Q: What is the target?

A: A heavy-metal-associated domain-containing protein from Rhizobacter sp., possibly just one domain of it. The binder is a nanobody, and its site spans a helix, neighbouring strands and loops. Every structure and binding outcome here is computed, with nothing measured.

Q: The target sequence is: MITFKVRDMFSSRSAGTIVKSVKALDSGARVRVNMETHSVEIEPSWARPDALREAIGKAGFTPGLAKVSPPKPPFASDVDLSLP

The starting nanobody is: QVQLVESGGGLVQAGGSLRLSCAASGRTFSSYNMGWFRQAPGKEREFVAAIFSGDGFTYYADSVKGRFTISRDNAKNTVYLQMNSLKPEDTAVYYCAADSPGGWLYFGAEDYAYWGQGTQVTVSS

Structure prediction before any mutation:
């Protein structure tokens, strides 16, 4: 998991713009955004941290340094995709 | 805890319209981000649209942008998906989903905590 602080991401519209730019680079990437901490969490399929940072920059935002951490699990055991 | 029940699915001709509803039960509906997903036979569940609780921002998959509109009525604890200009490739089971409160925006099915049973939409050519 690669996390960027994006201090100039002030709205959900800005988050949507960032997500679109990241997915245009790496369509298999899983993206989550925290609006309270101004954090963009990315689980890439192939893209490197530098390429992801550049994609956020090209979207018009100023990403901080990449923080690399272990992948987050999905909502696995509590998510039942079969009928209740 | 929240429970979600979809309705409004059915059979429609290409070019037609349907309006899906998702009734939510539980407290604090207005604080949840809500989304619509769909799953065609043999395919993975794909993101369709979301409406975010904070600023009410709406976000659409490129395949439905301009044709589908997500909205919410907090007084009725209901989220809607207005589907216009329907195509055969829109045929799927449509699922309503909700995430946990907490300032997060989720764009993938694996991040949503609560799911409905689904409603079938079939678009004939």
């Amino acid at each position: 998991m690669i996390t960027f602080k994006v201090r100039d991401m002030f709205s959900s519209r800005s988050a949507g713009t960032i997500v679109k730019s990241v997915k245009a680079l790496d369509s298999g990437a899983r993206v989550r955004v925290n609006m309270e901490t101004h954090s963009v969490e990315i689980e890439p399929s192939w893209a490197r941290p530098d390429a992801l940072r550049e994609a956020i920059g090209k979207a018009g935002f100023t990403p901080g340094l990449a923080k690399v951490s272990p992948p987050k699990p999905p909502f696995a055991s509590d998510v039942d995709l079969s009928l209740p | 805890q929240v429970q979600l029940v979809e309705s409004g699915g059915g059979l429609v001709q290409a070019g037609g319209s349907l309006r899906l509803s998702c009734a939510a039960s539980g407290r604090t509906f207005s604080s949840y981000n809500m989304g619509w997903f769909r799953q065609a036979p043999g395919k993975e569940r794909e993101f369709v649209a979301a409406i975010f609780s904070g600023d009410g921002f709406t976000y659409y998959a490129d395949s439905v942008k301009g044709r589908f509109t997500i909205s919410r009525d907090n007084a009725k604890n209901t989220v809607y998906l207005q589907m216009n200009s329907l195509k055969p490739e829109d045929t799927a089971v449509y699922y309503c989903a909700a995430d946990s409160p907490g300032g997060w925006l989720y764009f993938g099915a694996e991040d949503y905590a609560y799911w409905g049973q689904g409603t079938q939409v079939t678009v004939s050519s």

With each chain numbered sequentially, how do they meet?

A: The binder's CDR2 sits at the helix around target Ser12 and Gly16. Its CDR3 forms backbone hydrogen bonds with target Val33 and Met35, and salt bridges with target Arg30 and Arg32. Each design is compared with the parent sequence, the best so far.

Q: What does F52L/A113G do?

A: Predicted binding is much weaker, with no reliable pose. In the parent, binder Phe52 in CDR2 grazes target Ser12, and binder Ala113 in CDR3 rests on target Phe75. Glycine may remove that support and loosen the loop.

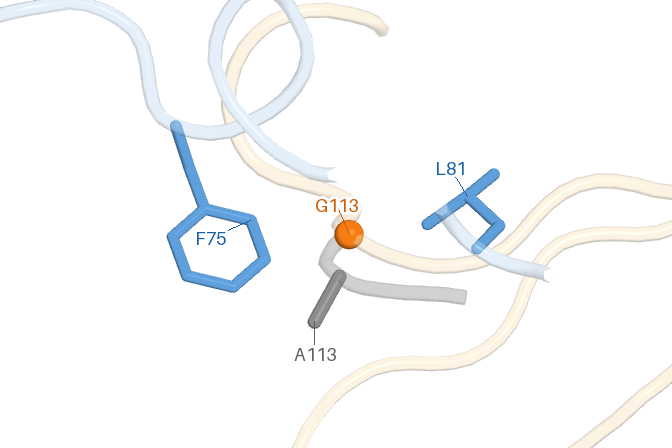
A113G near target Phe75 and Leu81, with the old side chain gray, the new one orange and target residues blue. In every panel, a dashed line is a polar contact in that particular model; the description keeps to bonds found in a majority of the models.

Q: And D55V/Y106Q?

A: It underperforms badly in silico, and its placement is uncertain. Valine cannot reproduce the side-chain hydrogen bonding of binder Asp55 to target Ser12, while glutamine lacks the ring that binder Tyr106 lays against target Arg32.

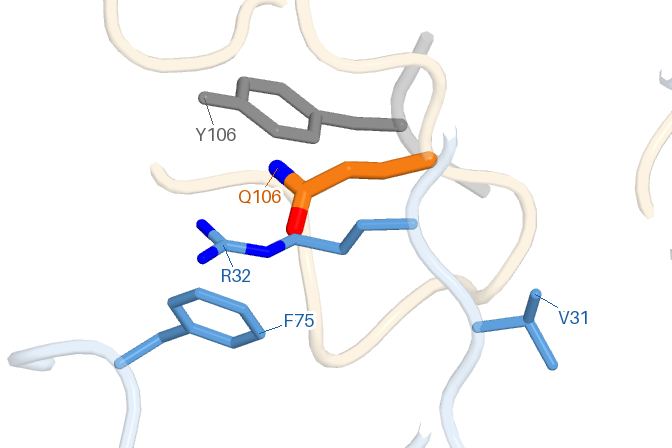
Y106Q beside target Val31, Arg32 and Phe75.

Q: What about F57W/Y106S/D111N?

A: Predicted affinity decreases, and no dependable pose emerges. Tryptophan enlarges binder Phe57, which lies against target Ser12 and Arg13. The other substitutions remove a ring and a negative charge that both engage target Arg32, a plausible cost.

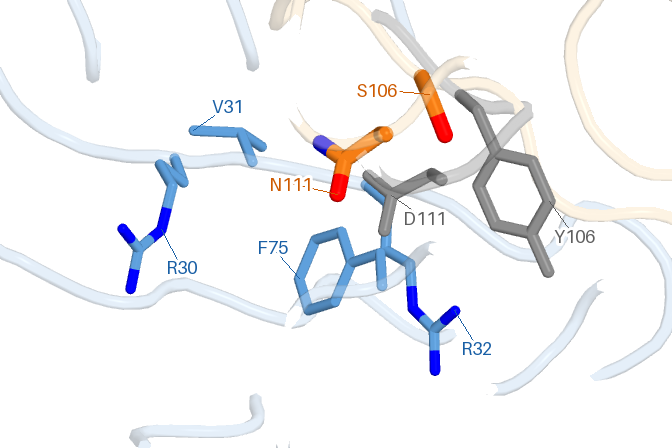
D111N and Y106S near target Arg30, Arg32 and Phe75.

Q: How does F57Y/W104E/F107Y fare?

A: It is predicted to be very harmful, leaving the pose unresolved. Binder Trp104 covers target Arg32, Val33, Asn34 and Glu41, so glutamate would shrink that cover and bring like charges together. The tyrosines also add hydroxyls, one where binder Phe107 meets hydrophobic target Val19.

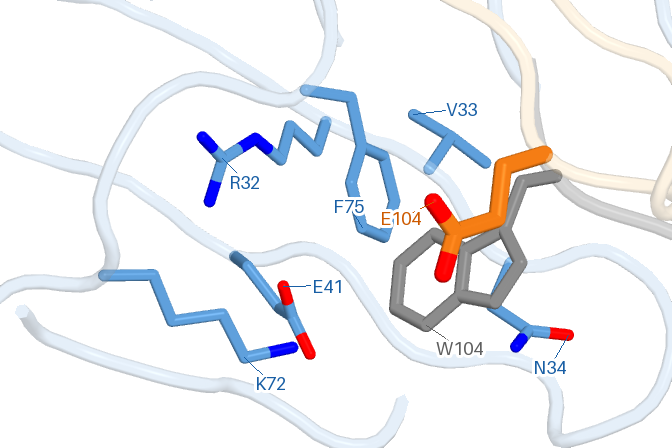
W104E among target Arg32, Val33, Asn34 and Glu41.

Q: And Y59H/L105F?

A: Predicted affinity falls sharply, without a trustworthy pose. Binder Tyr59 lies over target Gly16, and histidine offers less surface. Binder Leu105 fits against target Ser12 and Met35 while bonding to the target Val33 backbone, so a bulky ring might strain that pairing.

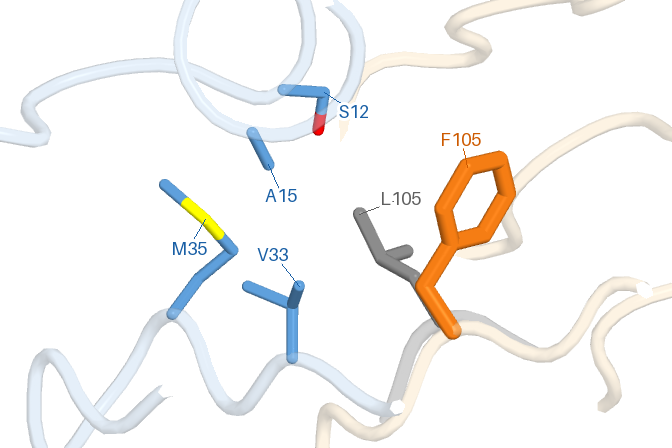
L105F near target Ser12, Val33 and Met35.

Q: What happens with W104F/L105I?

A: Predicted binding is far weaker, and the complex is poorly defined. Both CDR3 residues stay hydrophobic, but the ring shrinks and the branch moves nearer the backbone. Shape may therefore matter along the target's Val33 strand.

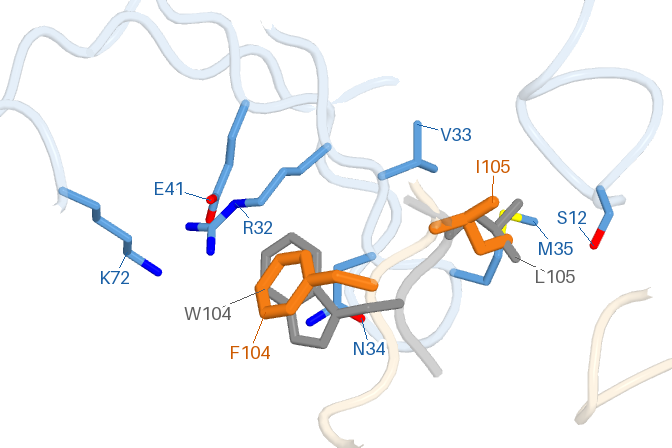
W104F and L105I along target Arg32, Val33, Asn34 and Met35.

Q: How about G103P/Y106F?

A: This design outperforms in silico and becomes the parent sequence. Binder Pro103 keeps glycine's backbone bond to target Met35 and adds packing on target Asn34 and Glu36, perhaps also stiffening CDR3. Binder Phe106 retains target Arg32 and reaches target Phe75. Binder Trp104 now touches Phe75 too, and the hydrogen bond to its backbone passes from binder Glu110 to Asp111. Neither substitution can take sole credit.

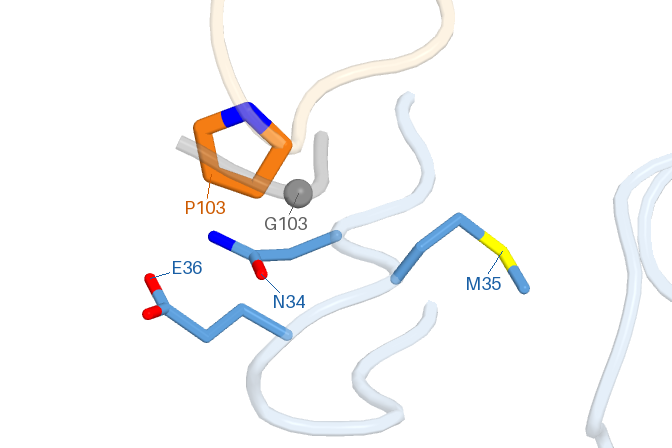
G103P beside target Asn34, Met35 and Glu36.

Q: What does Y59F/G108D do?

A: Predicted affinity increases, and both substitutions carry forward. Binder Phe59 stays over target Gly16 and also meets target Lys20. Where glycine had no steady contact, binder Asp108 forms a salt bridge with target Lys23, packs against target Arg30 and hydrogen-bonds to the target Val31 backbone. An acid seems suited to this basic patch.

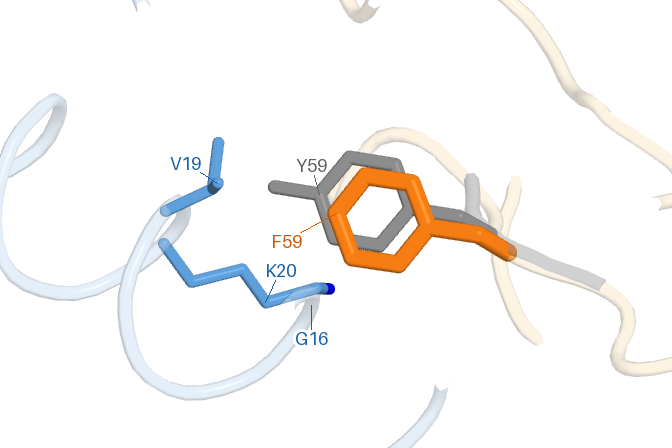
Y59F near target Gly16, Val19 and Lys20.

Q: And P103K/L105Y?

A: The pair is predicted to be very harmful. Both backbone bonds survive, but binder Lys103 loses proline's contact with target Asn34. Binder Tyr105 gains a hydrogen bond to target Ser12, while binder Asp55 loses its bond to that serine's backbone. The larger ring may crowd this spot.

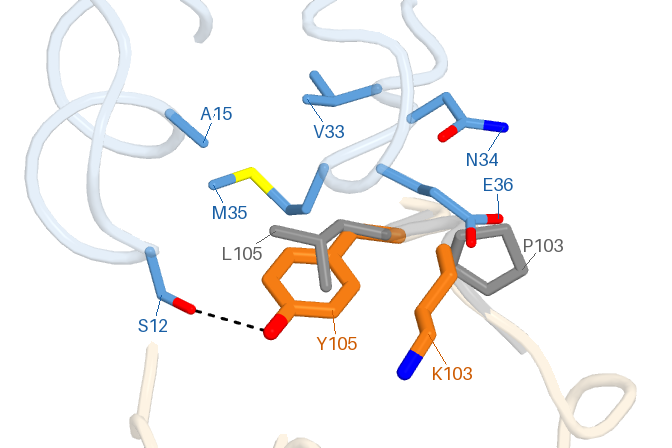
L105Y and P103K near target Ser12, Asn34, Met35 and Glu36.

Q: What about P103H/W104E/D108K?

A: Predicted binding is much weaker, with no settled pose. The binder gives up Pro103 and the broad Trp104 ring along the strand. Lysine also replaces the acid paired with target Lys23, probably turning attraction into repulsion.

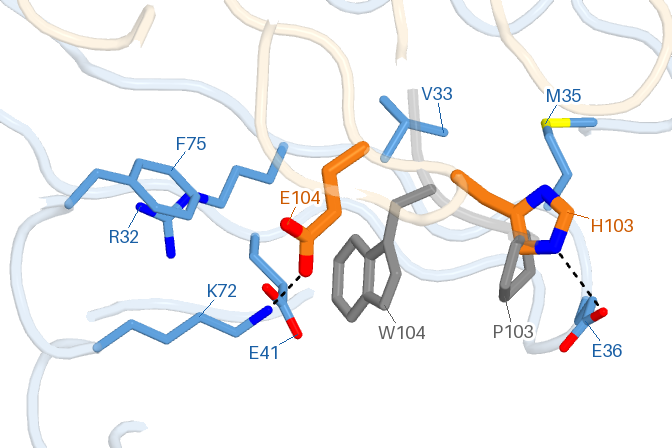
W104E and P103H near target Arg32, Met35, Glu36 and Glu41.

Q: How does F106M/Y112F/Y114L fare?

A: It underperforms in silico. Binder Met106 keeps target Phe75 but loses target Arg32, which may prefer a flat ring. Binder position 112 loses a faint touch on target Ala76, position 114 has no steady contact either way, and binder Phe52 gains packing on target Ser12.

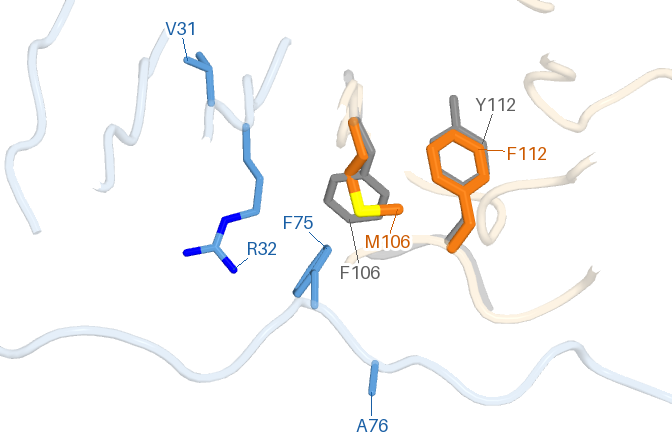
F106M and Y112F near target Arg32, Phe75 and Ala76.

Q: And D55R/F106W?

A: Predicted affinity drops steeply, and the pose shifts. Binder Arg55 loses aspartate's bonds to target Ser12. Binder Trp106 leaves target Phe75 and lies against target Arg30, Val31, Arg32 and Lys72, while binder Phe59 slides from target Gly16 and Lys20 to Ser12. The new contacts apparently do not compensate.

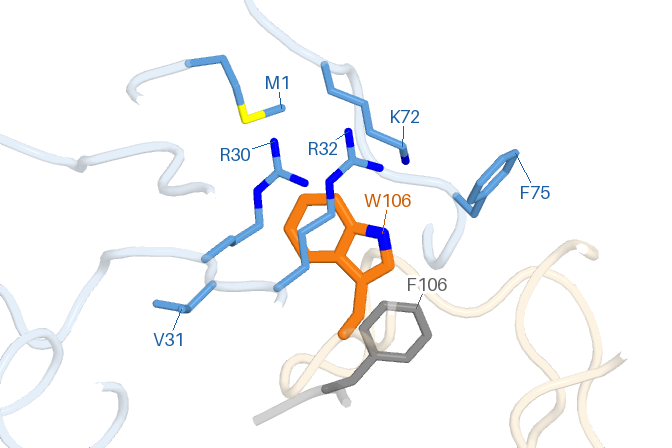
F106W among target Arg30, Val31, Arg32, Lys72 and Phe75.

Q: What happens with Y32H/F59Y/S100R?

A: Predicted binding is much stronger, making this the parent sequence. Binder Arg100 in CDR3 forms a salt bridge with target Asp78, where serine had no steady partner. Binder Tyr59 keeps phenylalanine's contacts, and position 32 in CDR1 has no lasting contact before or after. Elsewhere, binder Glu110 pairs with target Arg32, binder Asp111 packs on target Phe75, and binder Phe52 meets target Ser12. The Arg100 bridge is a likely contributor, though it is not isolated.

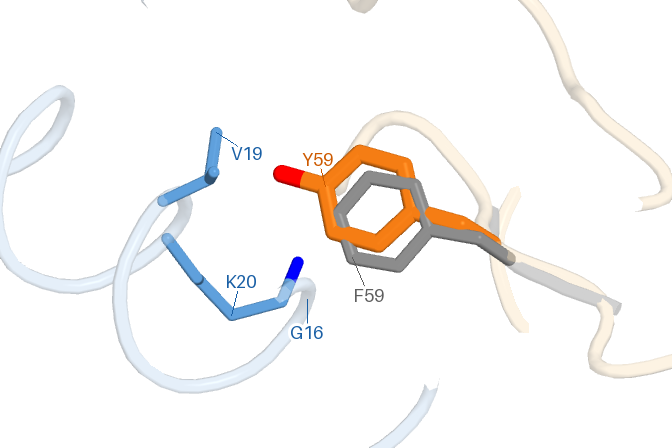
F59Y near target Gly16, Val19 and Lys20.

Q: How about F106W/E110D?

A: It underperforms by a wide margin in silico. Binder Trp106 keeps target Arg32 but loses target Phe75. Binder Asp110, perhaps too short, loses glutamate's salt bridges to target Arg30 and Arg32, although it bonds to the target Ala76 backbone and binder Asp111 picks up Arg30.

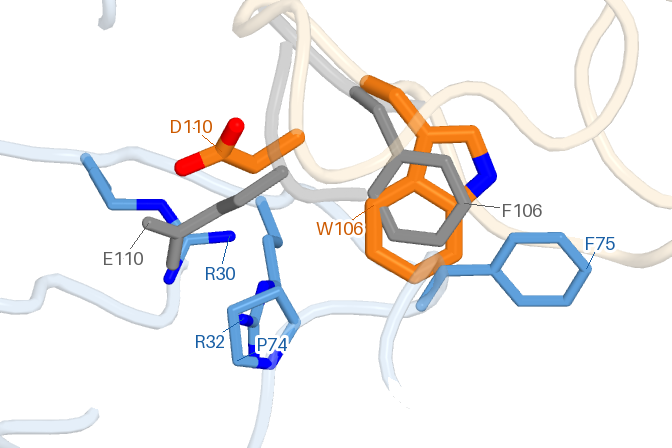
E110D and F106W near target Arg30, Arg32, Pro74 and Phe75.

Q: And Y59K/A113D?

A: These are predicted to be very harmful, and no pose is convincing. Lysine trades the binder's ring for a positive charge beside target Lys20. Aspartate adds charge where binder Ala113 only brushes target Ala76.

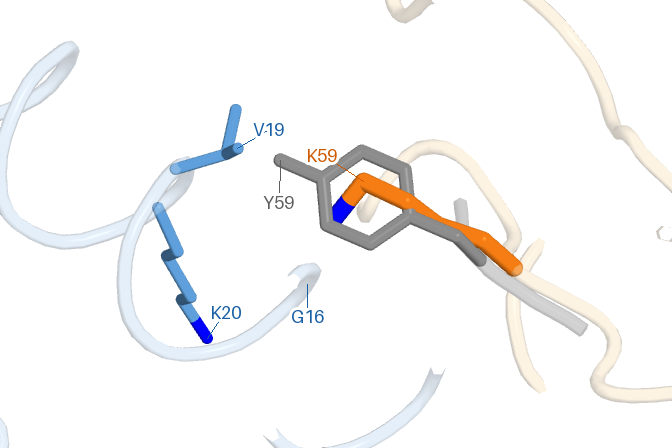
Y59K near target Gly16, Val19 and Lys20.

Q: What does Y59W/P103I/F107Y do?

A: Predicted affinity decreases greatly. All three residues keep their target partners, so their own contacts do not explain it. Elsewhere, binder Phe52 leaves target Ser12, and framework Tyr60 and Asp62 lose a hydrogen bond and a salt bridge to target Lys20, suggesting a poorer fit along the helix.

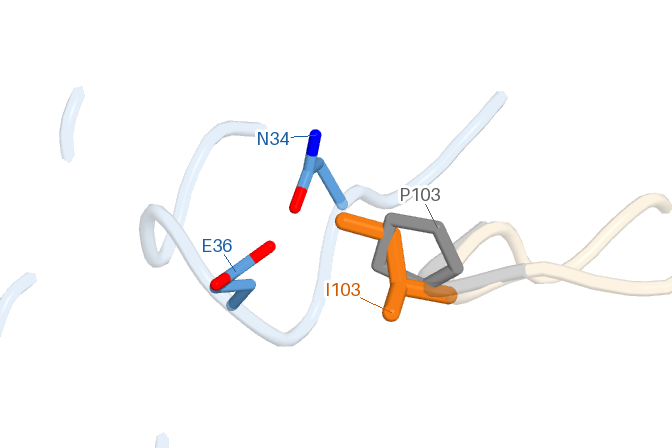
P103I beside target Asn34 and Glu36.

Q: What about P101G/F106Y?

A: Predicted binding is weaker. Binder Tyr106 keeps target Arg32 but loses target Phe75. Binder Trp104 also leaves Phe75, and the bond to its backbone returns from binder Asp111 to Glu110, which loses its bridge to Arg32. The hydroxyl may disturb this cluster, though glycine at binder position 101, which makes no steady contact, could also loosen CDR3.

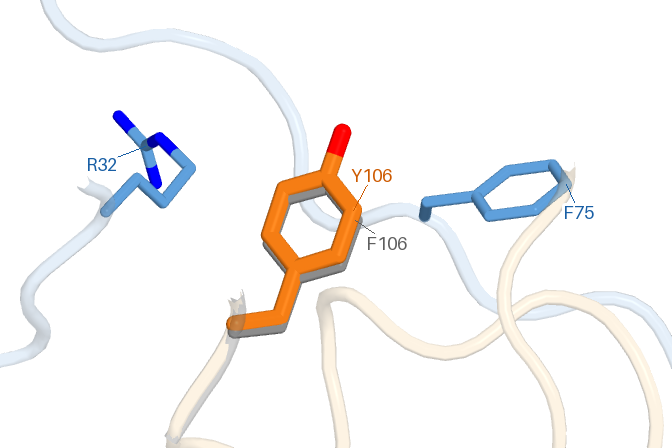
F106Y beside target Arg32 and Phe75.

Q: Which design is best overall?

A: The one carrying Y32H/S100R/G103P/Y106F/G108D, with position 59 back to tyrosine. It far outperforms the start in silico, and its interface is confidently predicted.

Its sequence is: QVQLVESGGGLVQAGGSLRLSCAASGRTFSSHNMGWFRQAPGKEREFVAAIFSGDGFTYYADSVKGRFTISRDNAKNTVYLQMNSLKPEDTAVYYCAADRPGPWLFFDAEDYAYWGQGTQVTVSS

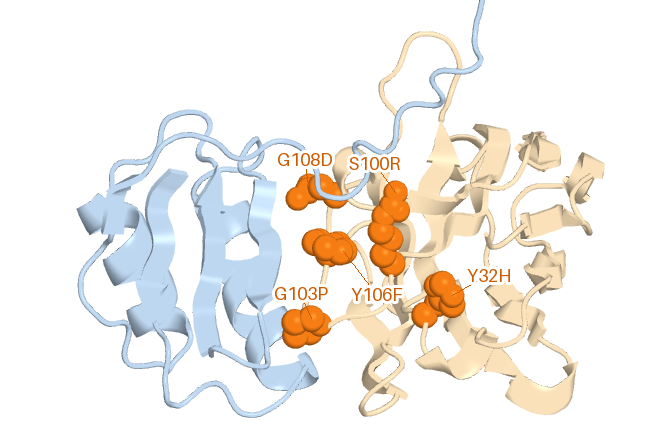
The final complex, with the target pale blue, the binder pale orange and side chains that differ from the start as orange spheres.

Q: What does this target want from a binder?

A: The predictions favor a CDR3 with Pro103, Trp104 and Leu105 fitted along target Val33 to Met35, Phe106 against target Arg32 and Phe75, and Phe107 on target Val19. Around these they favor complementary charges: binder Asp108 for target Lys23, binder Glu110 and Asp111 for the target's Arg30 and Arg32 patch, and binder Arg100 for target Asp78. At the helix, they favor binder Asp55 bonding to target Ser12, Phe57 beside it, and tyrosine or phenylalanine at 59.

They disfavor designs with positive charge at binder positions 55, 59 or 108, a smaller residue at 104, rings at 105, a shorter acid at 110, or departures from phenylalanine at 106 and 107. Because substitutions always came in groups, each single-position preference remains an inference.